The target is a DUF3786 domain-containing protein.

Target sequence: MELSKQKNYQQSFDFACSSIQGMNLEERAKKAGANYEKGKGREKITVHFLLEPYHIQFPQIEFHSPSKKVVSLVTRILLLHYLIRADGNPLTGKWVAYKDITGGFLYAGVFARRVTEPLQRRFGKSAQSFKETGIRSGGEPVEIGDASFILQAFPYVPLQYVLWEGDEEFPPSVQLLFDASVDHYLTLEDMVVLGQVTTGRLINRSALSSDGSSCPPLCSPLAPACPAPGRDRDP

Starting nanobody (VHH) sequence, numbered sequentially along the chain: EVQLVESGGGLVQPGGSLTLSCAASGFTGTFSEMAWYRQAPGKKRELVAYILVGGSSMYMKSVKGRFTISRDNAKNSVYLQMNSLRAEDTAVYYCAASSGLRGFDYWGQGTLVTVSS

The predicted pose of the binder on its target:
Amino acid sequence: MELSKQKNYQQSFDFACSSIQGMNLEERAKKAGANYEKGKGREKITVHFLLEPYHIQFPQIEFHSPSKKVVSLVTRILLLHYLIRADGNPLTGKWVAYKDITGGFLYAGVFARRVTEPLQRRFGKSAQSFKETGIRSGGEPVEIGDASFILQAFPYVPLQYVLWEGDEEFPPSVQLLFDASVDHYLTLEDMVVLGQVTTGRLINRSALSSDGSSCPPLCSPLAPACPAPGRDRDP
Amino acid sequence: EVQLVESGGGLVQPGGSLTLSCAASGFTGTFSEMAWYRQAPGKKRELVAYILVGGSSMYMKSVKGRFTISRDNAKNSVYLQMNSLRAEDTAVYYCAASSGLRGFDYWGQGTLVTVSS
Repeated sequence: MELSKQKNYQQSFDFACSSIQGMNLEERAKKAGANYEKGKGREKITVHFLLEPYHIQFPQIEFHSPSKKVVSLVTRILLLHYLIRADGNPLTGKWVAYKDITGGFLYAGVFARRVTEPLQRRFGKSAQSFKETGIRSGGEPVEIGDASFILQAFPYVPLQYVLWEGDEEFPPSVQLLFDASVDHYLTLEDMVVLGQVTTGRLINRSALSSDGSSCPPLCSPLAPACPAPGRDRDP
Repeated sequence: EVQLVESGGGLVQPGGSLTLSCAASGFTGTFSEMAWYRQAPGKKRELVAYILVGGSSMYMKSVKGRFTISRDNAKNSVYLQMNSLRAEDTAVYYCAASSGLRGFDYWGQGTLVTVSS
């Protein structure tokens, strides 16, 4: 990991921690579609991210996941940003492209390069592989294009992927779509970060054998509030 | 009751043009996705193009550059401009719309397009 990228993530995390410390945690959880528990002078929020529960213990802001030994710094940032911004606005039921979100057109090229183009390169000749990978990642199939599925990134942030295969004459295309309410939960920058995280997960999952064997999970002991010390094996 | 009604199909020569229209009635609000599908005899129904509420669109590879999908959100109407038509474009064309996030749940009865000399 580049040193400048790591410093930027740490600064974002520290700022998010400062921001949430002054907030009503029960209200944050309610507006985010998350679970809130209080007892013994502690508070816990449970947020589902990519269909897995993530527990955040307050006031220390410690992250735990039943399925992962260490919660990555980028995931911690996304969890906190989601909780901070969430306002409880219901899903509109309308899919939009990133470029059609207010202000998104300015960054559409960044979104394409970091999110959708890597998927086009990995999956563009095999819609079946994309569909199978989406299902293994917890996506629900939808019959659109050559392959499509809906992946629940956060309770109020569903993602729809649509792929059209390419061939020798025609390039493939991949779209990642958001519900039109997404700016109630994530900033434009967070949408790119979320897209990058999910793209990386889908690409890594495509390397799994049919029996589900995988590389070791990413492990990052980057934050003081990280619950597991770094015995880290980056994929 | 929500109804989608296609119009504009017919017989056209290769290289010709045709505009399909689809009007919706009985739906409160604006559809999420709107689309054109087609089905040739003996073939599976296939997605030709779709368009999002914000105007972004996608096309199947064999029609890209020749067909243009557009929509009027106020009318819940969708259109397909078909140019440079080929014999292989012969099919029944169906209008489709989604009311939410889970694929297309409203369908028209179809309009026949025949491309023949």

All structures and binding effects described here are computed, not measured.

The first mutant, F to D at position 104 in CDR3, is predicted to be highly detrimental to binding relative to the starting design. The original phenylalanine rests against the target's I144, whereas the mutant cannot be placed on the target with confidence. Aspartate removes a broad nonpolar surface and brings a charge beside an aliphatic side chain, which probably explains the loss. The starting design remains the current lead.

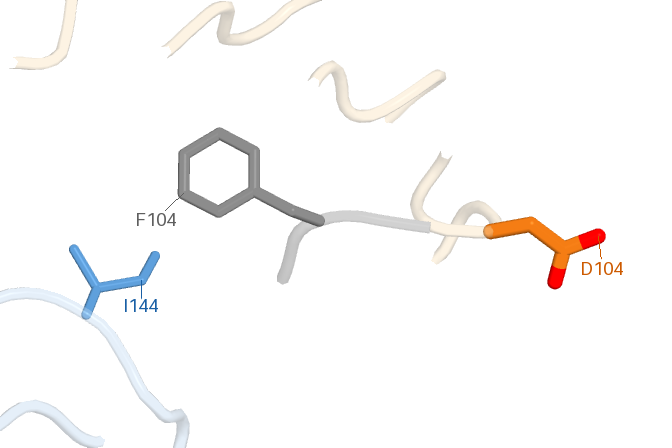
F to D at position 104 beside target I144, overlaid on the earlier pose, with the old side chain gray, the new one orange and the target blue. The close-ups each come from a single predicted structure, whose polar contacts are dashed; some don't hold up in repeat predictions, and the text doesn't count them.

With L to F at position 101, also in CDR3, the binder is expected to grip the target far less tightly. Leucine lies against target G93, K94 and W95, and its backbone forms a hydrogen bond with W95. No reliable binding mode emerges with phenylalanine, so the contacts do not reveal why exchanging one hydrophobic residue for another costs so much. The change is discarded.

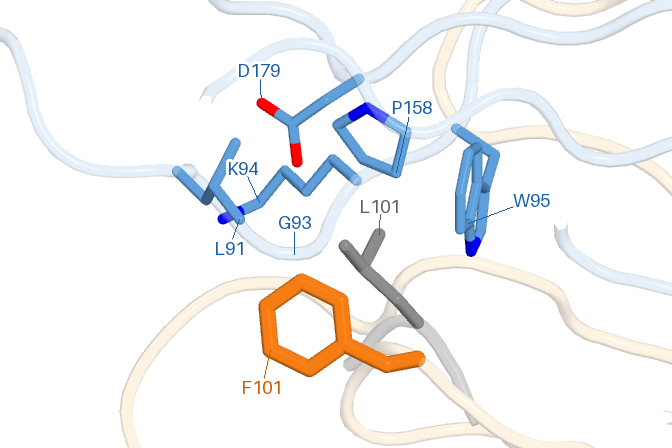
L to F at position 101, with target L91, G93, K94, W95, P158 and D179.

Following L to Y at position 101, computed affinity increases over that of the current lead. Tyrosine still touches target G93 and W95, extends to L91, I150, P158 and D179, and forms a hydrogen bond with D179. It gives up the K94 contact and the backbone bond to W95, and the binder's Y37 loses its bond to the backbone of target E143. Since tyrosine differs from phenylalanine only by a hydroxyl, the bond to D179 plausibly secures the ring in this largely nonpolar site. This mutant becomes the current lead.

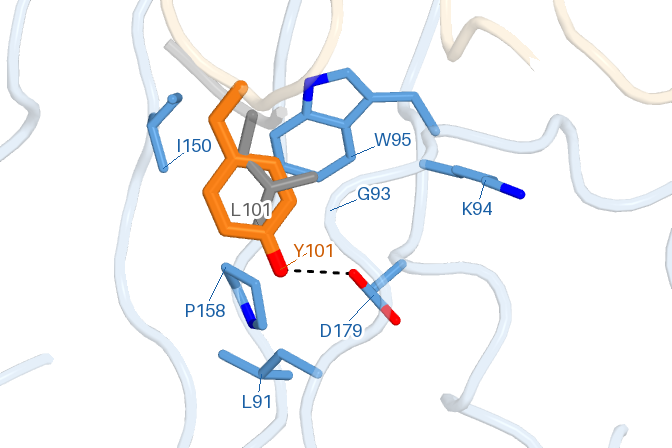
L to Y at position 101, among target residues including L91, W95, I150, P158 and D179.

The modelled interaction of the next mutant, Y to R at position 101, loses strength against the current lead. Arginine only grazes target I150, forfeiting both the ring's packing and the hydrogen bond to D179. Although its charge might seem suited to that aspartate, no salt bridge forms. New contacts from binder V53 to target K94, and from the backbone of binder G100 to target W95, apparently fail to compensate, and Y101 stays.

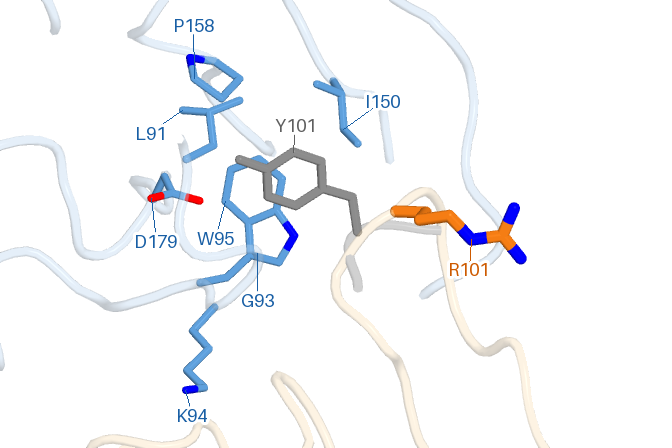
Y to R at position 101, with target residues including W95, I150 and D179.

Combining M to Q at position 58 in CDR2 with Y to T at position 101 gives a much weaker predicted binder than the current lead. M58 normally lies against target W164, S173 and Q175, and the more polar glutamine may suit the tryptophan less well. Threonine is probably too short to span the site that tyrosine fills. The mutant has no dependable pose, and the two effects cannot be separated. Neither change is kept.

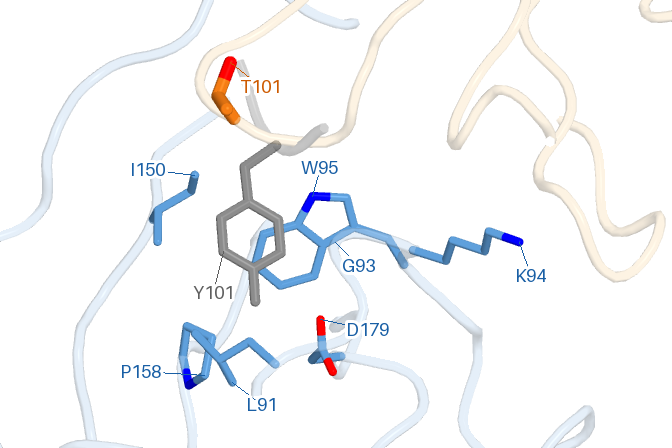
Y to T at position 101, with target residues including L91, W95, P158 and D179.

In the presence of Y to G at position 101, computed binding appears diminished relative to the current lead. Glycine makes a backbone hydrogen bond to target W95, and binder R102 gains contact with target I150, but all the interactions of the tyrosine side chain disappear. Their loss is a likely cause, although the contacts do not explain why removing the side chain is less disruptive than phenylalanine was. Tyrosine is retained.

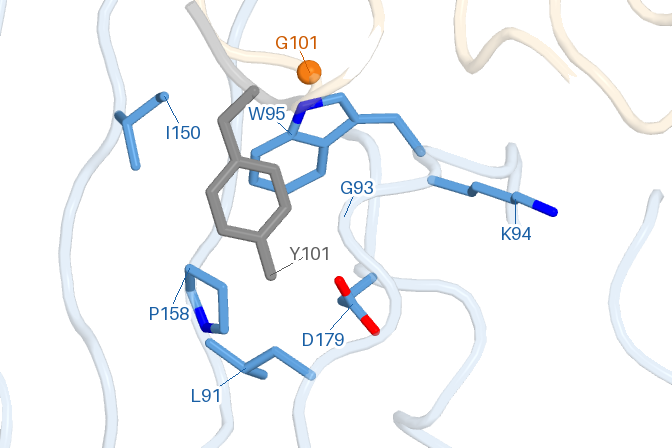
Y to G at position 101, with target residues including G93, W95, I150 and D179.

Changing Y to F at position 59 in CDR2 is expected to be about neutral for binding. Either ring merely brushes target W164, which suggests that this hydroxyl contributes little to the interface. With no clear advantage to the change, the current lead keeps Y59.

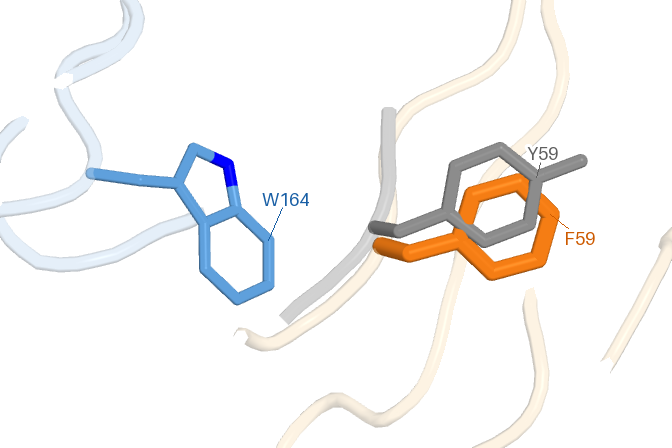
Y to F at position 59, beside target W164.

The form carrying Y to R at position 50 in CDR2 is predicted to hold the target much less tightly than the current lead. Y50 sits against a hydrophobic patch of target I144, V162 and W164 while forming a hydrogen bond with Q175. Arginine yields no trustworthy pose. It can donate hydrogen bonds, but its flexible, charged side chain is presumably a poor substitute for a ring on this surface. The change is dropped.

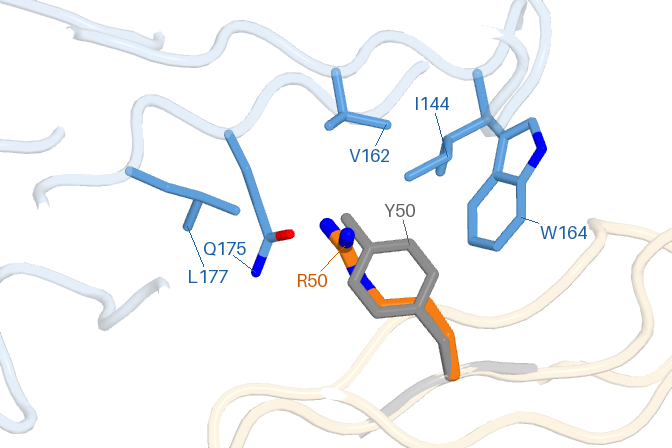
Y to R at position 50, overlaid on the earlier pose, with target I144, V162, W164, Q175 and L177.

After G to D at position 29 in CDR1 and D to Q at position 105 in CDR3, predicted affinity rises above that of the current lead. Glycine had no persistent target contact, whereas D29 forms a salt bridge with target K94. Position 105 makes no lasting contact in either form. Elsewhere, binder Y101 gains a backbone bond to target W95, binder R102 meets target I150, and binder L47 loses contact with target I144. The salt bridge is an appealing explanation, but neither change is tested alone. Both are carried forward in the new lead.

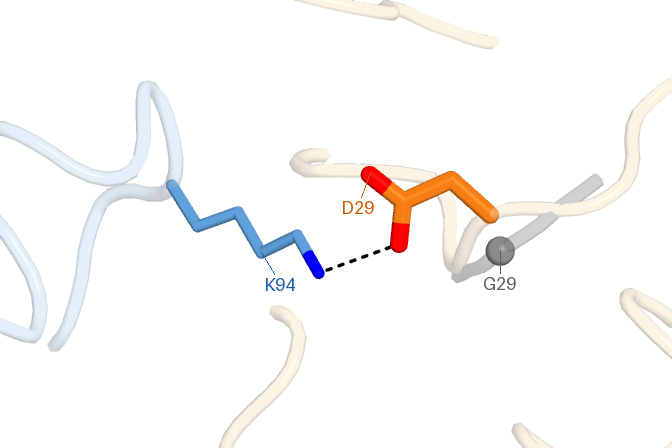
G to D at position 29, beside target K94.

With Y to H at position 59 and Y to F at position 101, the modelled interaction loses a great deal of strength against the current lead. H59 remains at the fringe of target W164. F101 touches target L91, G93 and W95 and keeps the backbone bond to W95, but no longer engages P158 or D179. Restored contacts from binder Y37 and L47 to target E143 and I144, respectively, do not rescue it. The result fits a role for the hydroxyl of Y101, though H59 may share responsibility. Both changes are set aside.

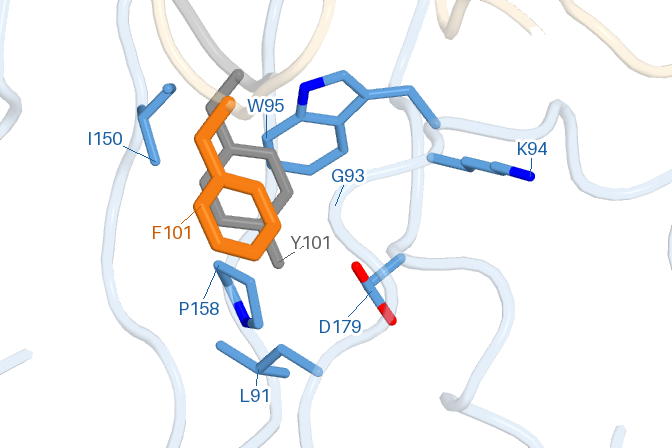
Y to F at position 101, with target residues including L91, W95, P158 and D179.

The mutant pairing S to T at position 32 in CDR1 with Y to H at position 101 is computed to be a far weaker binder than the current lead. Like serine, T32 lies against target K94 and bonds to the backbone of G93 and W95. H101 preserves the hydrogen bonds to target W95 and D179, touching L91 but losing P158. A smaller, more polar ring or threonine's extra methyl could be unfavorable, but such similar contacts do not explain so large a decline. The current lead is unchanged.

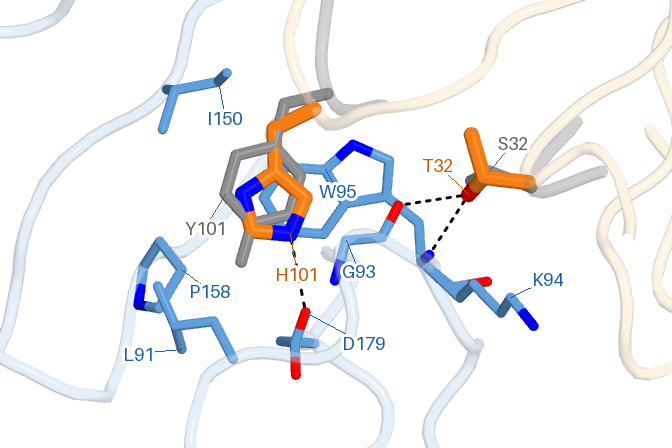
Y to H at position 101 and S to T at position 32, with target residues including G93, K94, W95, P158 and D179.

When S to D at position 56 in CDR2 accompanies G to P at position 100 in CDR3, predicted binding appears greatly diminished. Binder S56 forms hydrogen bonds to target D100 through both backbone and side chain, so an aspartate here would face a like charge. Binder G100 only skims target G93 and W95, but proline could distort the loop just before Y101. No convincing pose is found, and either change could be responsible. Neither is adopted.

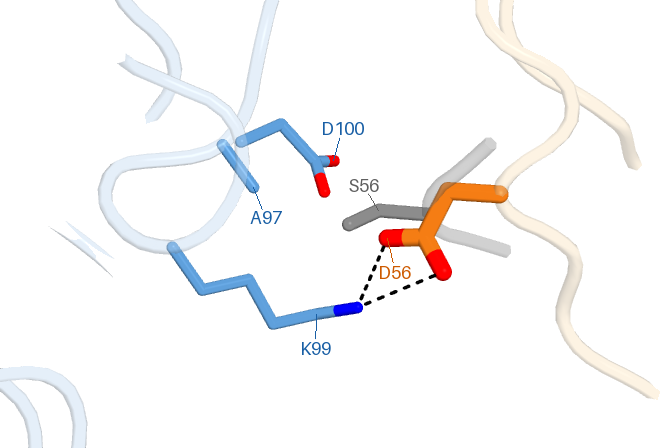
S to D at position 56, with target A97, K99 and D100.

Changing E to M at position 33 in CDR1 is predicted to be highly beneficial relative to the current lead. There, glutamate makes only glancing contact with target W95, I144, Q160 and L177, whereas methionine settles against W95 and I144. The gain probably comes from filling a mostly hydrophobic space while avoiding the cost of partly burying a carboxylate. This mutant becomes the current lead.

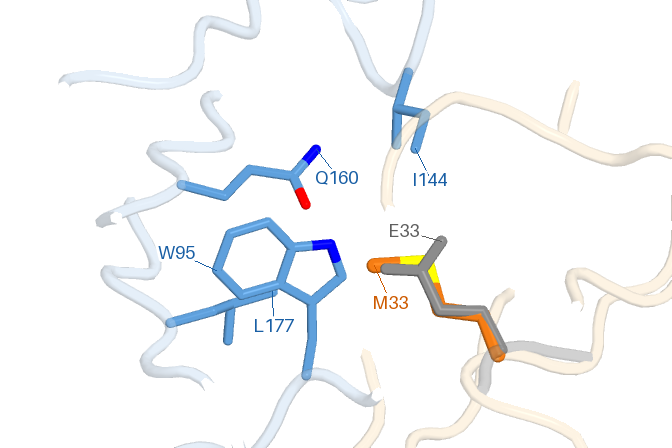
E to M at position 33, with target W95, I144, Q160 and L177.

With G to S at position 100 and Y to W at position 101, the computed interaction weakens against the current lead. Binder S100, like glycine, scarcely meets target G93 and W95. Tryptophan keeps most of tyrosine's contacts, including the hydrogen bonds to target W95 and D179, but loses the packing against D179. Binder R102 also parts from target I150, while binder L47 regains target I144. The larger ring may fit less well, although an effect of serine on the loop cannot be excluded. These changes are not retained.

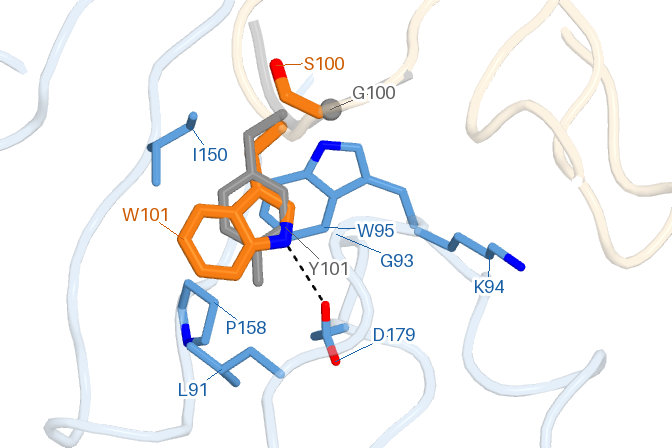
Y to W at position 101 and G to S at position 100, with target residues including G93, W95, I150, P158 and D179.

The best design overall therefore carries G to D at position 29, E to M at position 33, L to Y at position 101 and D to Q at position 105. It is predicted to bind far better than the starting design, with a confidently modelled interface.

Final sequence: EVQLVESGGGLVQPGGSLTLSCAASGFTDTFSMMAWYRQAPGKKRELVAYILVGGSSMYMKSVKGRFTISRDNAKNSVYLQMNSLRAEDTAVYYCAASSGYRGFQYWGQGTLVTVSS

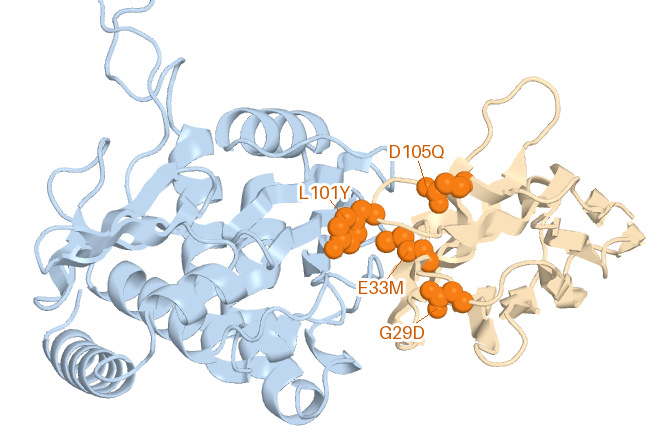
The final complex, with the target pale blue, the binder pale orange and side chains that differ from the start shown as orange spheres.

For this target, the predictions favor hydrophobic packing around W95, I144 and W164, supported by well-placed polar groups. The clearest preferences in the binder are methionine at position 33 and tyrosine at position 101, where the ring packs against target W95 and P158 and the hydroxyl can reach D179. That hydrogen bond is no guarantee, since the histidine and tryptophan double mutants keep it and still fare worse. Aromatic side chains are also favored over the charged ones tried at positions 50 and 104, while binder L47, L52 and M58 supply further packing.

Around this core, the modelled complex pairs binder D29, K61 and R102 with the opposite charges of target K94, D167 and E140, respectively. The binder's small polar S32 and S56 bond to the backbone of target W95 and to target D100, although none of these peripheral contributions is tested in isolation. The predictions argue against charged residues on the hydrophobic patches and against replacing Y101, even with another aromatic residue. More tentatively, they discourage an acid facing target D100 and a proline at binder position 100.